The target is a DUF7884 domain-containing protein from a Deltaproteobacteria bacterium. Its site is mostly helical, with hydrophobic side chains lying among charged and polar ones, and a 74-residue minibinder faces it with two helices.

Target sequence: MSSAPPDRRAAAAAGLLRRVFASLEAPLTFRLWDGTTTCVGTTGESGCAVVFRSRGAFRRIVRRPTSLRFGEAYIHGELDIEGDIFAAMRAASAIERLRVPLGARLAVLAGLLRV

Starting binder sequence: MSEKVKKRTEDVMNFYLFYAREYKKINKIYKADGGGDKEIKKEYKRYKTSHNILLKYLELFLSEDELKELIKQV

The predicted pose of the binder on its target:
């Protein structure tokens, strides 16, 4: 018995998340539509997971990965948050402080083509 | 608005009240401390940022009058 490889598009999405949040000053766990899990930011327990239920939601949100876009998506049901809500607020605060260089932003936009 | 959006909006309103009240408290402590204590500064920045984020979310979903009424509860 062998495990199936992750969905190629989900693997690409996980890579983009690691790139976007490389300098995040908090631990944060993401779960993708195929069950792929990736952890970004600092080491440690994040206390929550941000869940992308579809490719479409991922692409719409990650084009501009700001705390405002995440909150808007959460309220509209495009994004789910599981676990401790206070941990989620700590992550949102860290995202607000995050600076993504222009080159990295362009690389993420190009990388979304593979998602 | 859907029931899910309504519920999540209400949850965000309650989170806003919590963080706004905590921000109000820590702001007094931070100003009295004068910025010398690293832990106080860290807590101040955390609650300030959380307050501001939640306010931005609510500005998307609440009318100006609804938001003013919510802020009065702080």
């Amino acid at each position: 018995m062998s495990s199936a490889p992750p969905d190629r598009r989900a693997a690409a999405a996980a890579g983009l998340l690691r790139r976007v949040f490389a300098s995040l000053e908090a631990p944060l766990t993401f779960r993708l539509w195929d069950g792929t899990t990736t952890c970004v930011g600092t080491t440690g327990e994040s206390g929550c997971a941000v869940v992308f239920r579809s490719r479409g939601a991922f692409r719409r949100i990650v084009r501009r990965p700001t705390s405002l876009r995440f909150g808007e998506a959460y309220i509209h049901g495009e994004l789910d948050i599981e676990g401790d809500i206070f941990a989620a607020m700590r992550a949102a605060s860290a995202i607000e402080r995050l600076r993504v260089p222009l080159g990295a932003r362009l690389a993420v936009l190009a990388g979304l083509l593979r998602v | 608005m859907s029931e899910k959006v309504k519920k999540r909006t209400e949850d965000v309103m309650n989170f806003y009240l919590f963080y706004a009240r905590e921000y109000k408290k820590i702001n007094k402590i931070y100003k009295a401390d004068g910025g010398g204590d690293k832990e106080i500064k860290k807590e101040y920045k955390r609650y300030k940022t959380s307050h501001n984020i939640l306010l931005k979310y609510l500005e998307l979903f609440l009318s100006e009058d609804e938001l003013k009424e919510l802020i009065k509860q702080v």

At the start, the binder's first helix runs past target residues Y74 to G77, L79, D80, I85, F86 and M89. Its second helix meets the target's helical stretches from S67 to H76 and from M89 to E96.

All structures here are predicted, and every verdict on binding is computed from them rather than measured. Each design in this ranked series is made from, and compared with, the best one so far, called the parent.

## Design 1: Y57F

True or false: Y57F strengthens predicted binding to the target.

False; predicted binding gets weaker. In the binder's second helix, Y57 rests against target S67, L68 and G71 and hydrogen-bonds to the S67 backbone. Phenylalanine keeps the ring without the hydroxyl, but this design cannot be placed reliably on the target, so the cause is uncertain. Y57 stays.

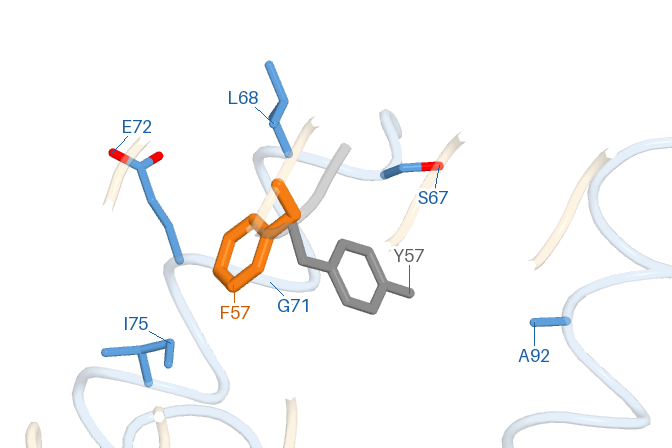
Y57F beside target S67, L68 and G71, with the old side chain gray, the new one orange and target residues blue. The close-ups each come from a single predicted structure, whose polar contacts are dashed; the discussion ignores those that don't recur across predictions.

## Design 2: F61N

How would binding shift if the binder took on F61N?

It is predicted to weaken. F61, late in the second helix, lies against target I75 and H76. With asparagine, no dependable binding arrangement emerges. A small polar amide is probably a poor cover for this patch, and F61 is kept.

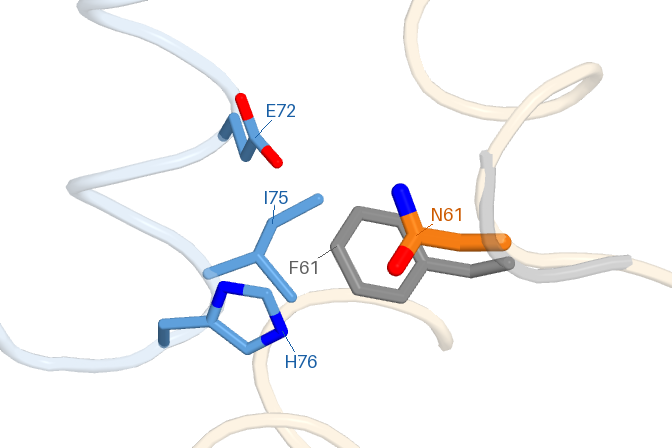
F61N laid onto the parent's pose, near target E72, I75 and H76.

## Design 3: R46Y

Does R46Y reduce predicted binding?

No, it greatly increases it in the model. R46 in the second helix only grazes target R90 and S93, whereas tyrosine settles against both. The ring likely offers a better packing surface while removing a positive charge beside R90. The gain comes even though binder K4 loses its salt bridge to target D80. This design becomes the parent.

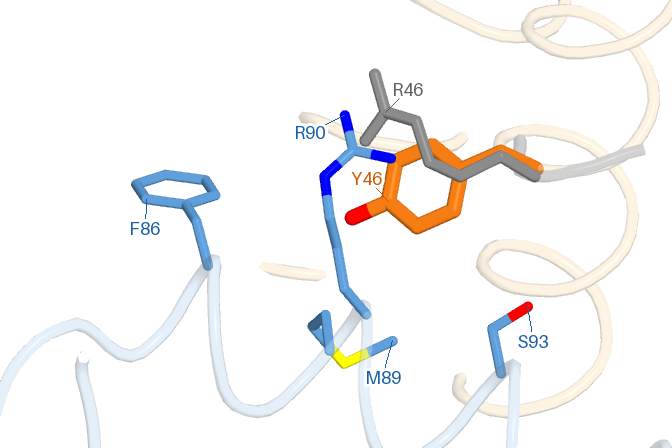
R46Y among target F86, M89, R90 and S93.

## Design 4: L60H

Is L60H likely to hurt the interaction?

Yes, it is expected to hurt it. L60 in the second helix touches target L68 and E72, while histidine reaches only L68. The more polar ring seems a poorer match here than an aliphatic side chain, so L60 remains.

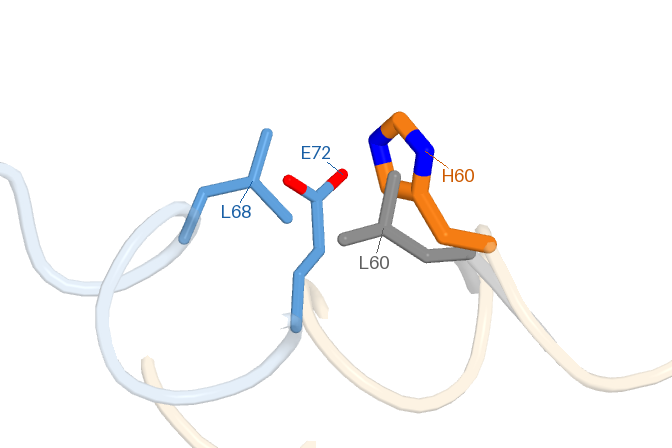
L60H next to target L68 and E72.

## Design 5: Y46E

True or false: Y46E strengthens modelled binding.

False; modelled binding weakens. Glutamate gives up the tyrosine's packing against target R90 and S93 and finds no lasting partner, despite R90's opposite charge. Elsewhere, binder I53 gains target M89 and binder T49 loses target E96. Packing appears to matter more than charge at position 46, and Y46 stays.

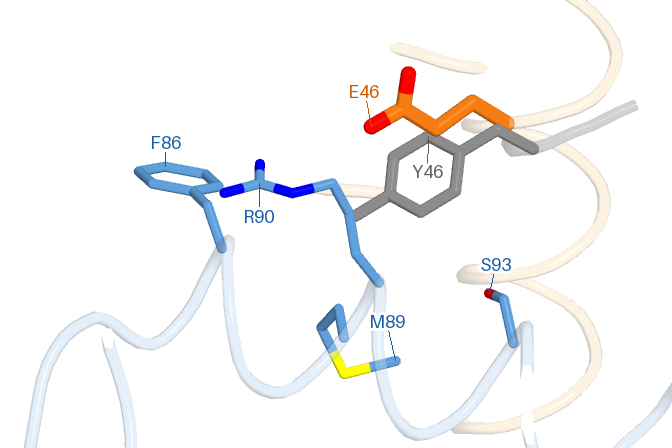
Y46E with target M89, R90 and S93.

## Design 6: R8V and F61Y

What would happen to binding if the binder took on R8V and F61Y?

It is predicted to weaken sharply. In the first helix, R8 hydrogen-bonds to the backbones of target Y74 and L79, leans on Y74 and I75, and forms a salt bridge with D80. Binder F61 covers target E72, I75 and H76. Valine cannot supply arginine's polar bonds, and tyrosine adds a hydroxyl to accommodate. The design's placement is uncertain and neither replacement is tested alone, so blame cannot be assigned. Both are dropped.

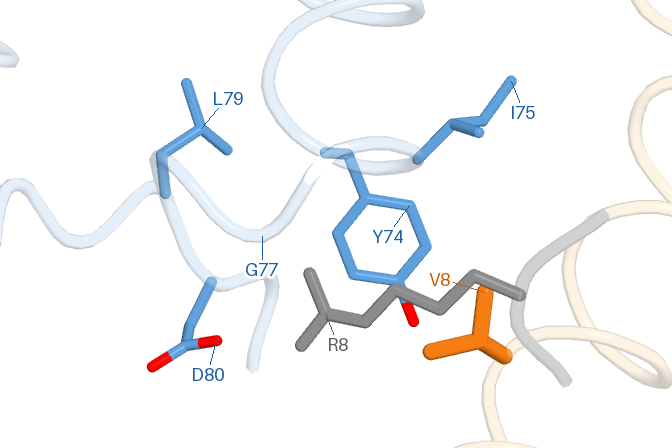
R8V near target Y74, I75, L79 and D80.

## Design 7: R8Y and S50V

Do R8Y and S50V together reduce predicted binding?

Yes, predicted binding falls steeply, and no trustworthy complex emerges. Tyrosine lacks the charge that pairs R8 with target D80. Valine puts a branched, nonpolar group where S50, in the second helix, only brushes target M89 and S93. Losing arginine is a plausible cause, though the effects cannot be separated. The parent stands.

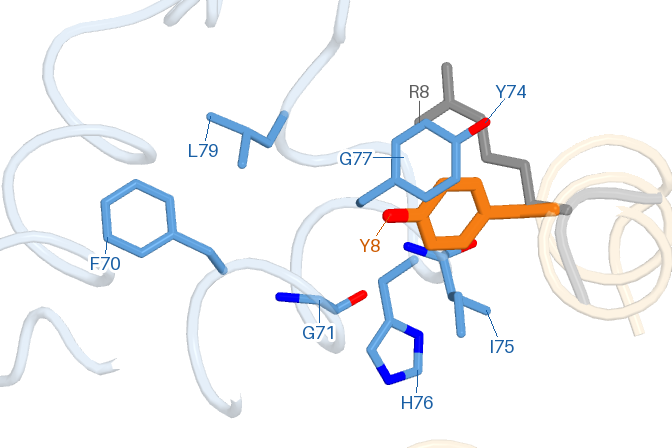
R8Y laid onto the parent's pose, beside target Y74, I75 and L79.

## Design 8: Y46W

Could you say whether Y46W is likely to hurt the interaction?

Yes, it is expected to hurt it badly. Y46 fits against target R90 and S93, but with tryptophan the binder has no convincing position on the target. The double ring may be too bulky, which suggests that being aromatic is not enough here. Y46 is retained.

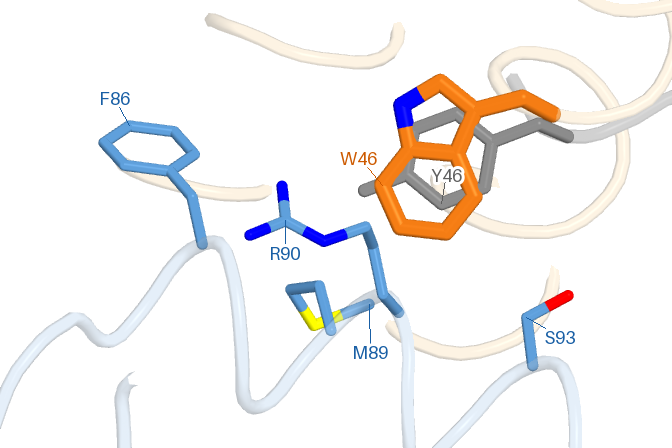
Y46W facing target F86, M89, R90 and S93.

## Design 9: K56I

True or false: K56I strengthens computed binding.

False; computed binding gets much weaker. In the parent, K56 of the second helix only skims target L68, and isoleucine does the same. Binder F61 loses its contact with target E72, while binder K4 regains its salt bridge to target D80. These small shifts do not explain so large a drop. K56 stays.

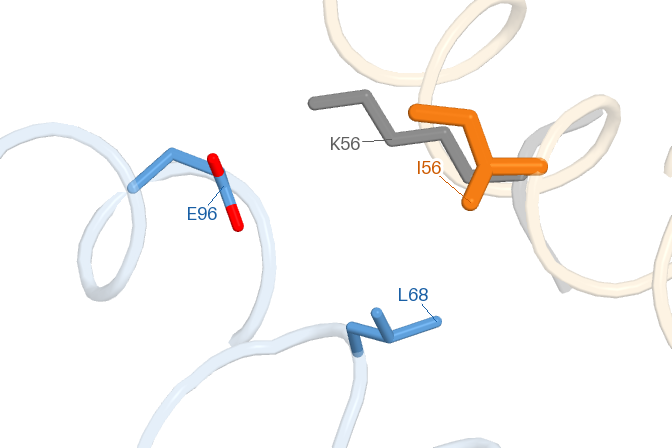
K56I with target L68 and E96.

## Design 10: F61I

How would binding shift with F61I?

It is predicted to weaken greatly. F61 spans target E72, I75 and H76, whereas isoleucine holds on to I75 alone. Hydrophobicity by itself seems insufficient, and the reach and flat face of the ring probably matter. The parent keeps F61.

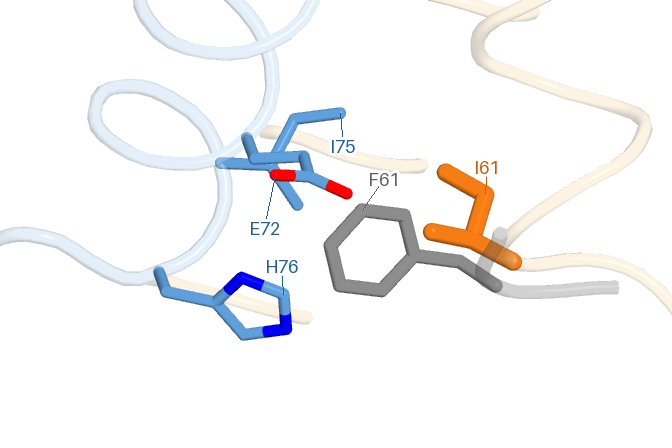
F61I beside target E72, I75 and H76.

## Design 11: F15L and F18Y

Do F15L and F18Y reduce modelled binding?

No, they increase it in the model. Both first-helix positions keep their partners, with L15 against target I85 and Y18 against target F86. In the second helix, binder E43 gains a salt bridge to target R90. A smaller side chain at 15 and a more polar ring at 18 may let the binder seat better, but neither can be credited alone. Both pass into the new parent.

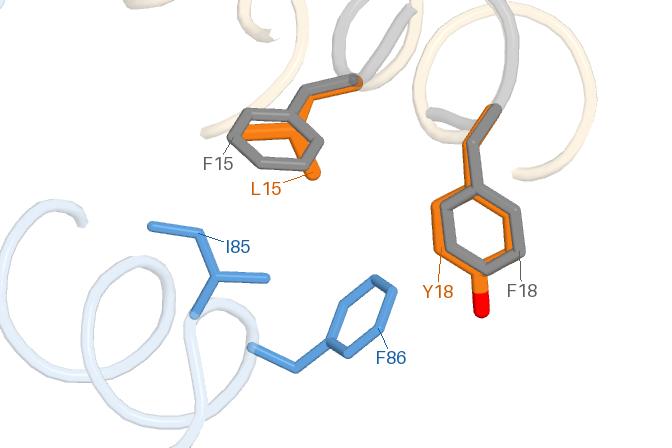
F15L and F18Y with target I85 and F86.

## Design 12: L54M

Would you expect L54M to hurt the interaction?

Yes, the predicted harm is large. Leucine and methionine both meet target M89 from the second helix, but the salt bridge between binder E43 and target R90 disappears. The longer, more flexible methionine may fit less snugly, though the contacts leave the size of the loss unexplained. L54 remains.

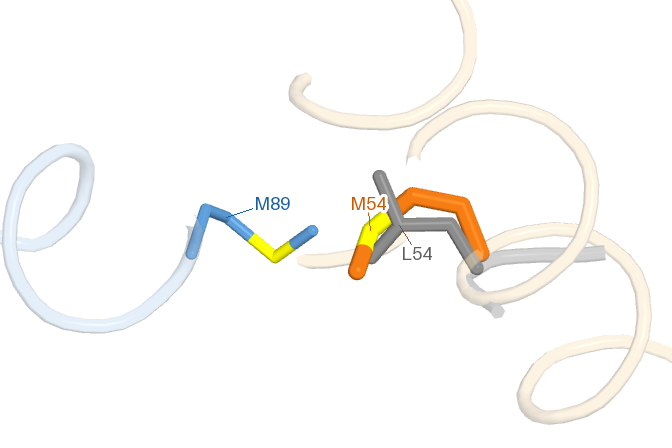
L54M next to target M89.

## Design 13: V5M and K56F

True or false: V5M with K56F strengthens predicted binding.

False; predicted binding declines. In the first helix, M5 touches target I75 and H76 just as valine does, and F56, like lysine, hardly reaches target L68. The added hydrophobic bulk finds no new partner, and binder E43 loses its bridge to target R90. Either replacement could be responsible, and neither is kept.

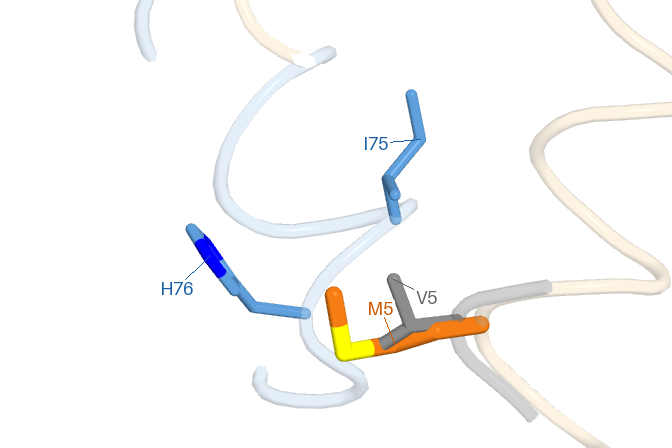
V5M near target I75 and H76.

## Design 14: R8W and S50Y

How would binding respond if the binder took on R8W and S50Y?

It is predicted to become far weaker, with no reliable docking arrangement. Tryptophan cannot reproduce R8's combination of backbone hydrogen bonds and a salt bridge to target D80. Tyrosine may also crowd target M89 and S93, which S50 scarcely contacts. The two effects are entangled, and the parent is unchanged.

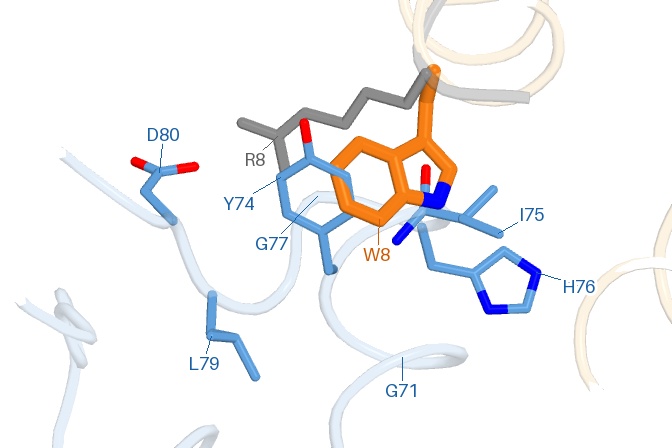
R8W laid onto the parent's pose, among target Y74, I75, L79 and D80.

## Design 15: Y57L

Does Y57L reduce computed binding?

No, computed binding increases. Leucine gives up tyrosine's contact and hydrogen bond with target S67, keeps L68 and G71, and adds E72 and I75. Binder L15 also picks up target M89. Since phenylalanine and leucine both lack the hydroxyl yet fare oppositely, shape is the likelier explanation: a compact, branched side chain seems to nestle better against this target helix. L57 is carried forward in the new parent.

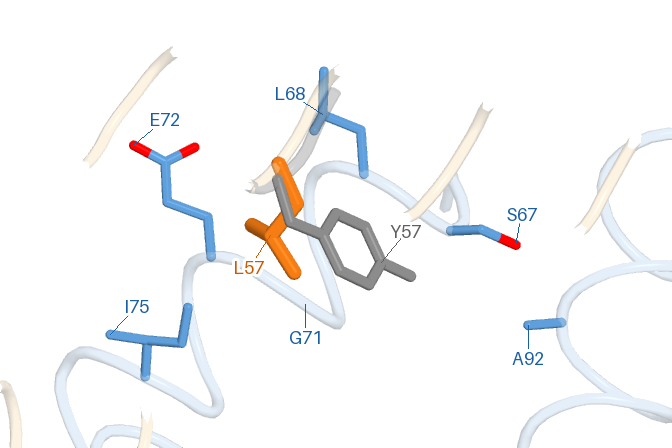
Y57L with target S67, L68, G71, E72 and I75.

## Design 16: L60M

Is L60M likely to harm the interaction?

No, the predicted interaction stays about the same. In this parent, L60 touches only target E72, and methionine reaches L68 as well, without clear benefit. The position appears to accept either nonpolar chain more readily than histidine. L60 stays.

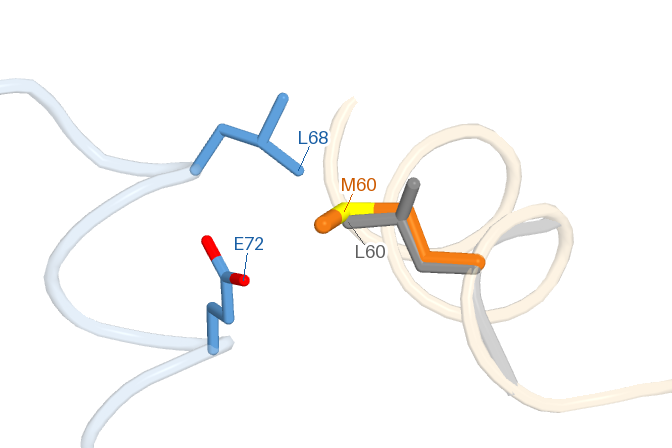
L60M beside target L68 and E72.

## Design 17: R8A and K56V

True or false: R8A with K56V strengthens modelled binding.

False; modelled binding is far weaker. Alanine still touches target Y74 and I75, but the hydrogen bonds to the Y74 and L79 backbones and the salt bridge to D80 are gone. New packing, of binder V56 against target L68 and binder V12 against target Y74, does not compensate. The lost polar bonds probably matter, but K56I alone is also costly, so V56 may share the blame. Neither replacement is kept.

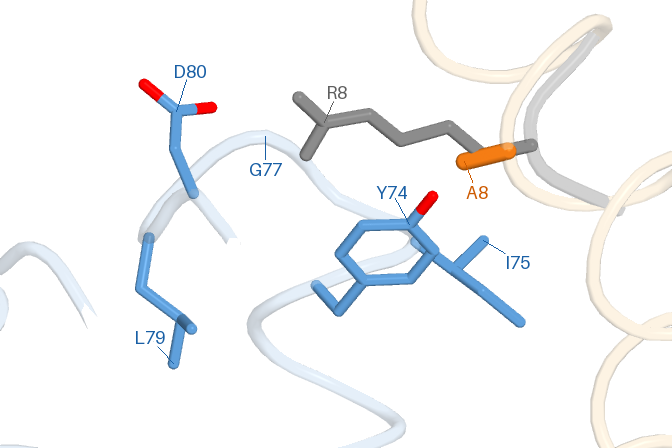
R8A facing target Y74, I75, L79 and D80.

## Design 18: K4Y

How would binding shift if the binder took on K4Y?

It is predicted to stay much as it is. K4, early in the first helix, rests against target G77. Tyrosine keeps that contact and adds H76, while binder V12 gains target Y74. Extra packing at this end of the interface seems to be worth little, and K4 remains.

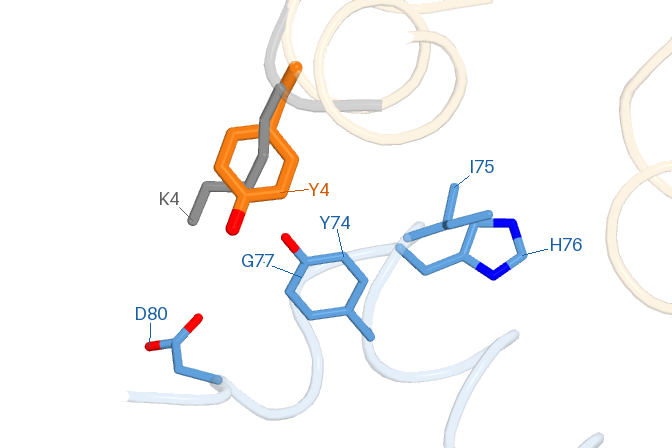
K4Y near target Y74, H76, G77 and D80.

## Design 19: E43G

Does E43G reduce predicted binding?

No, predicted binding holds. Glycine loses E43's salt bridge to target R90 and makes no stable contact of its own. The bridge therefore looks dispensable, perhaps because water competes for both charges. This also argues against it as the main reason for the outcomes of designs 11 to 13. The parent keeps E43.

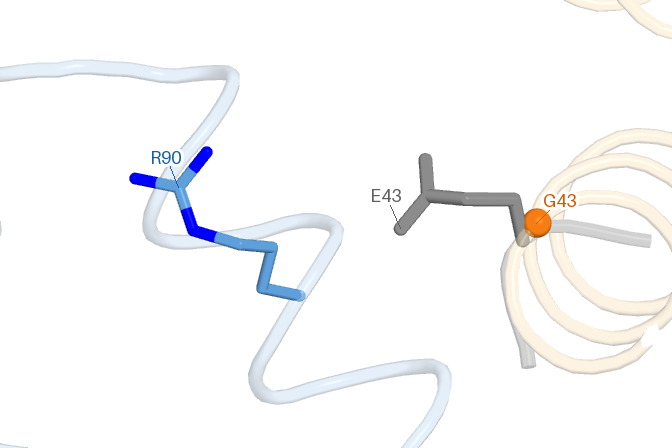
E43G next to target R90.

## What this target wants from a binder

The best design overall is design 15, which carries F15L, F18Y, R46Y and Y57L. It is predicted to bind far better than the start, and its interface is modelled with confidence.

Final binder sequence: MSEKVKKRTEDVMNLYLYYAREYKKINKIYKADGGGDKEIKKEYKYYKTSHNILLKLLELFLSEDELKELIKQV

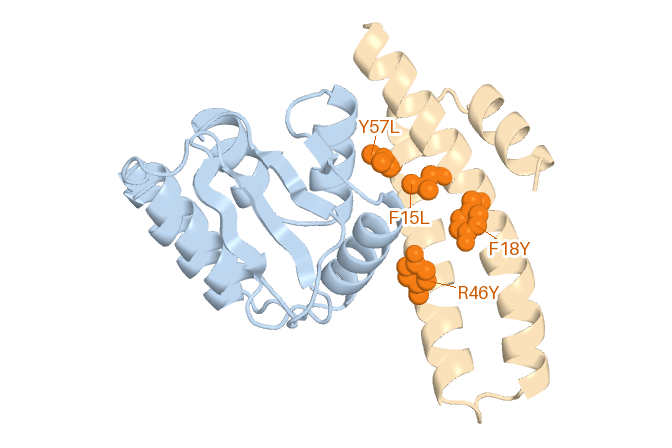
The whole final complex, with the target pale blue, the binder pale orange and the side chains that differ from the start as orange spheres.

On the binder's first helix, the predictions favor arginine at 8, where it joins the backbones of target Y74 and L79 and pairs with D80. Every design lacking it fares far worse, although each also carries a second replacement. V5 and V12 cover target I75, while L15, Y18 and Y19 cover the hydrophobic patch of I85, F86 and M89. L15 and Y18 are supported only as a pair.

On the second helix, the predictions favor tyrosine at 46 against target M89, R90 and S93, leucine at 54 against M89, leucine at 57 against L68, G71, E72 and I75, and phenylalanine at 61 across E72, I75 and H76. They also favor keeping lysine at 56, for reasons the contacts do not reveal. There is more freedom at binder positions 4, 43 and 60, which tolerate tyrosine, glycine and methionine respectively.

The predictions argue against charged residues or tryptophan at 46, methionine at 54, hydrophobic replacements at 56, phenylalanine at 57, histidine at 60 and smaller side chains at 61. Across this site, they favor a matching side-chain shape over added bulk or hydrophobicity alone.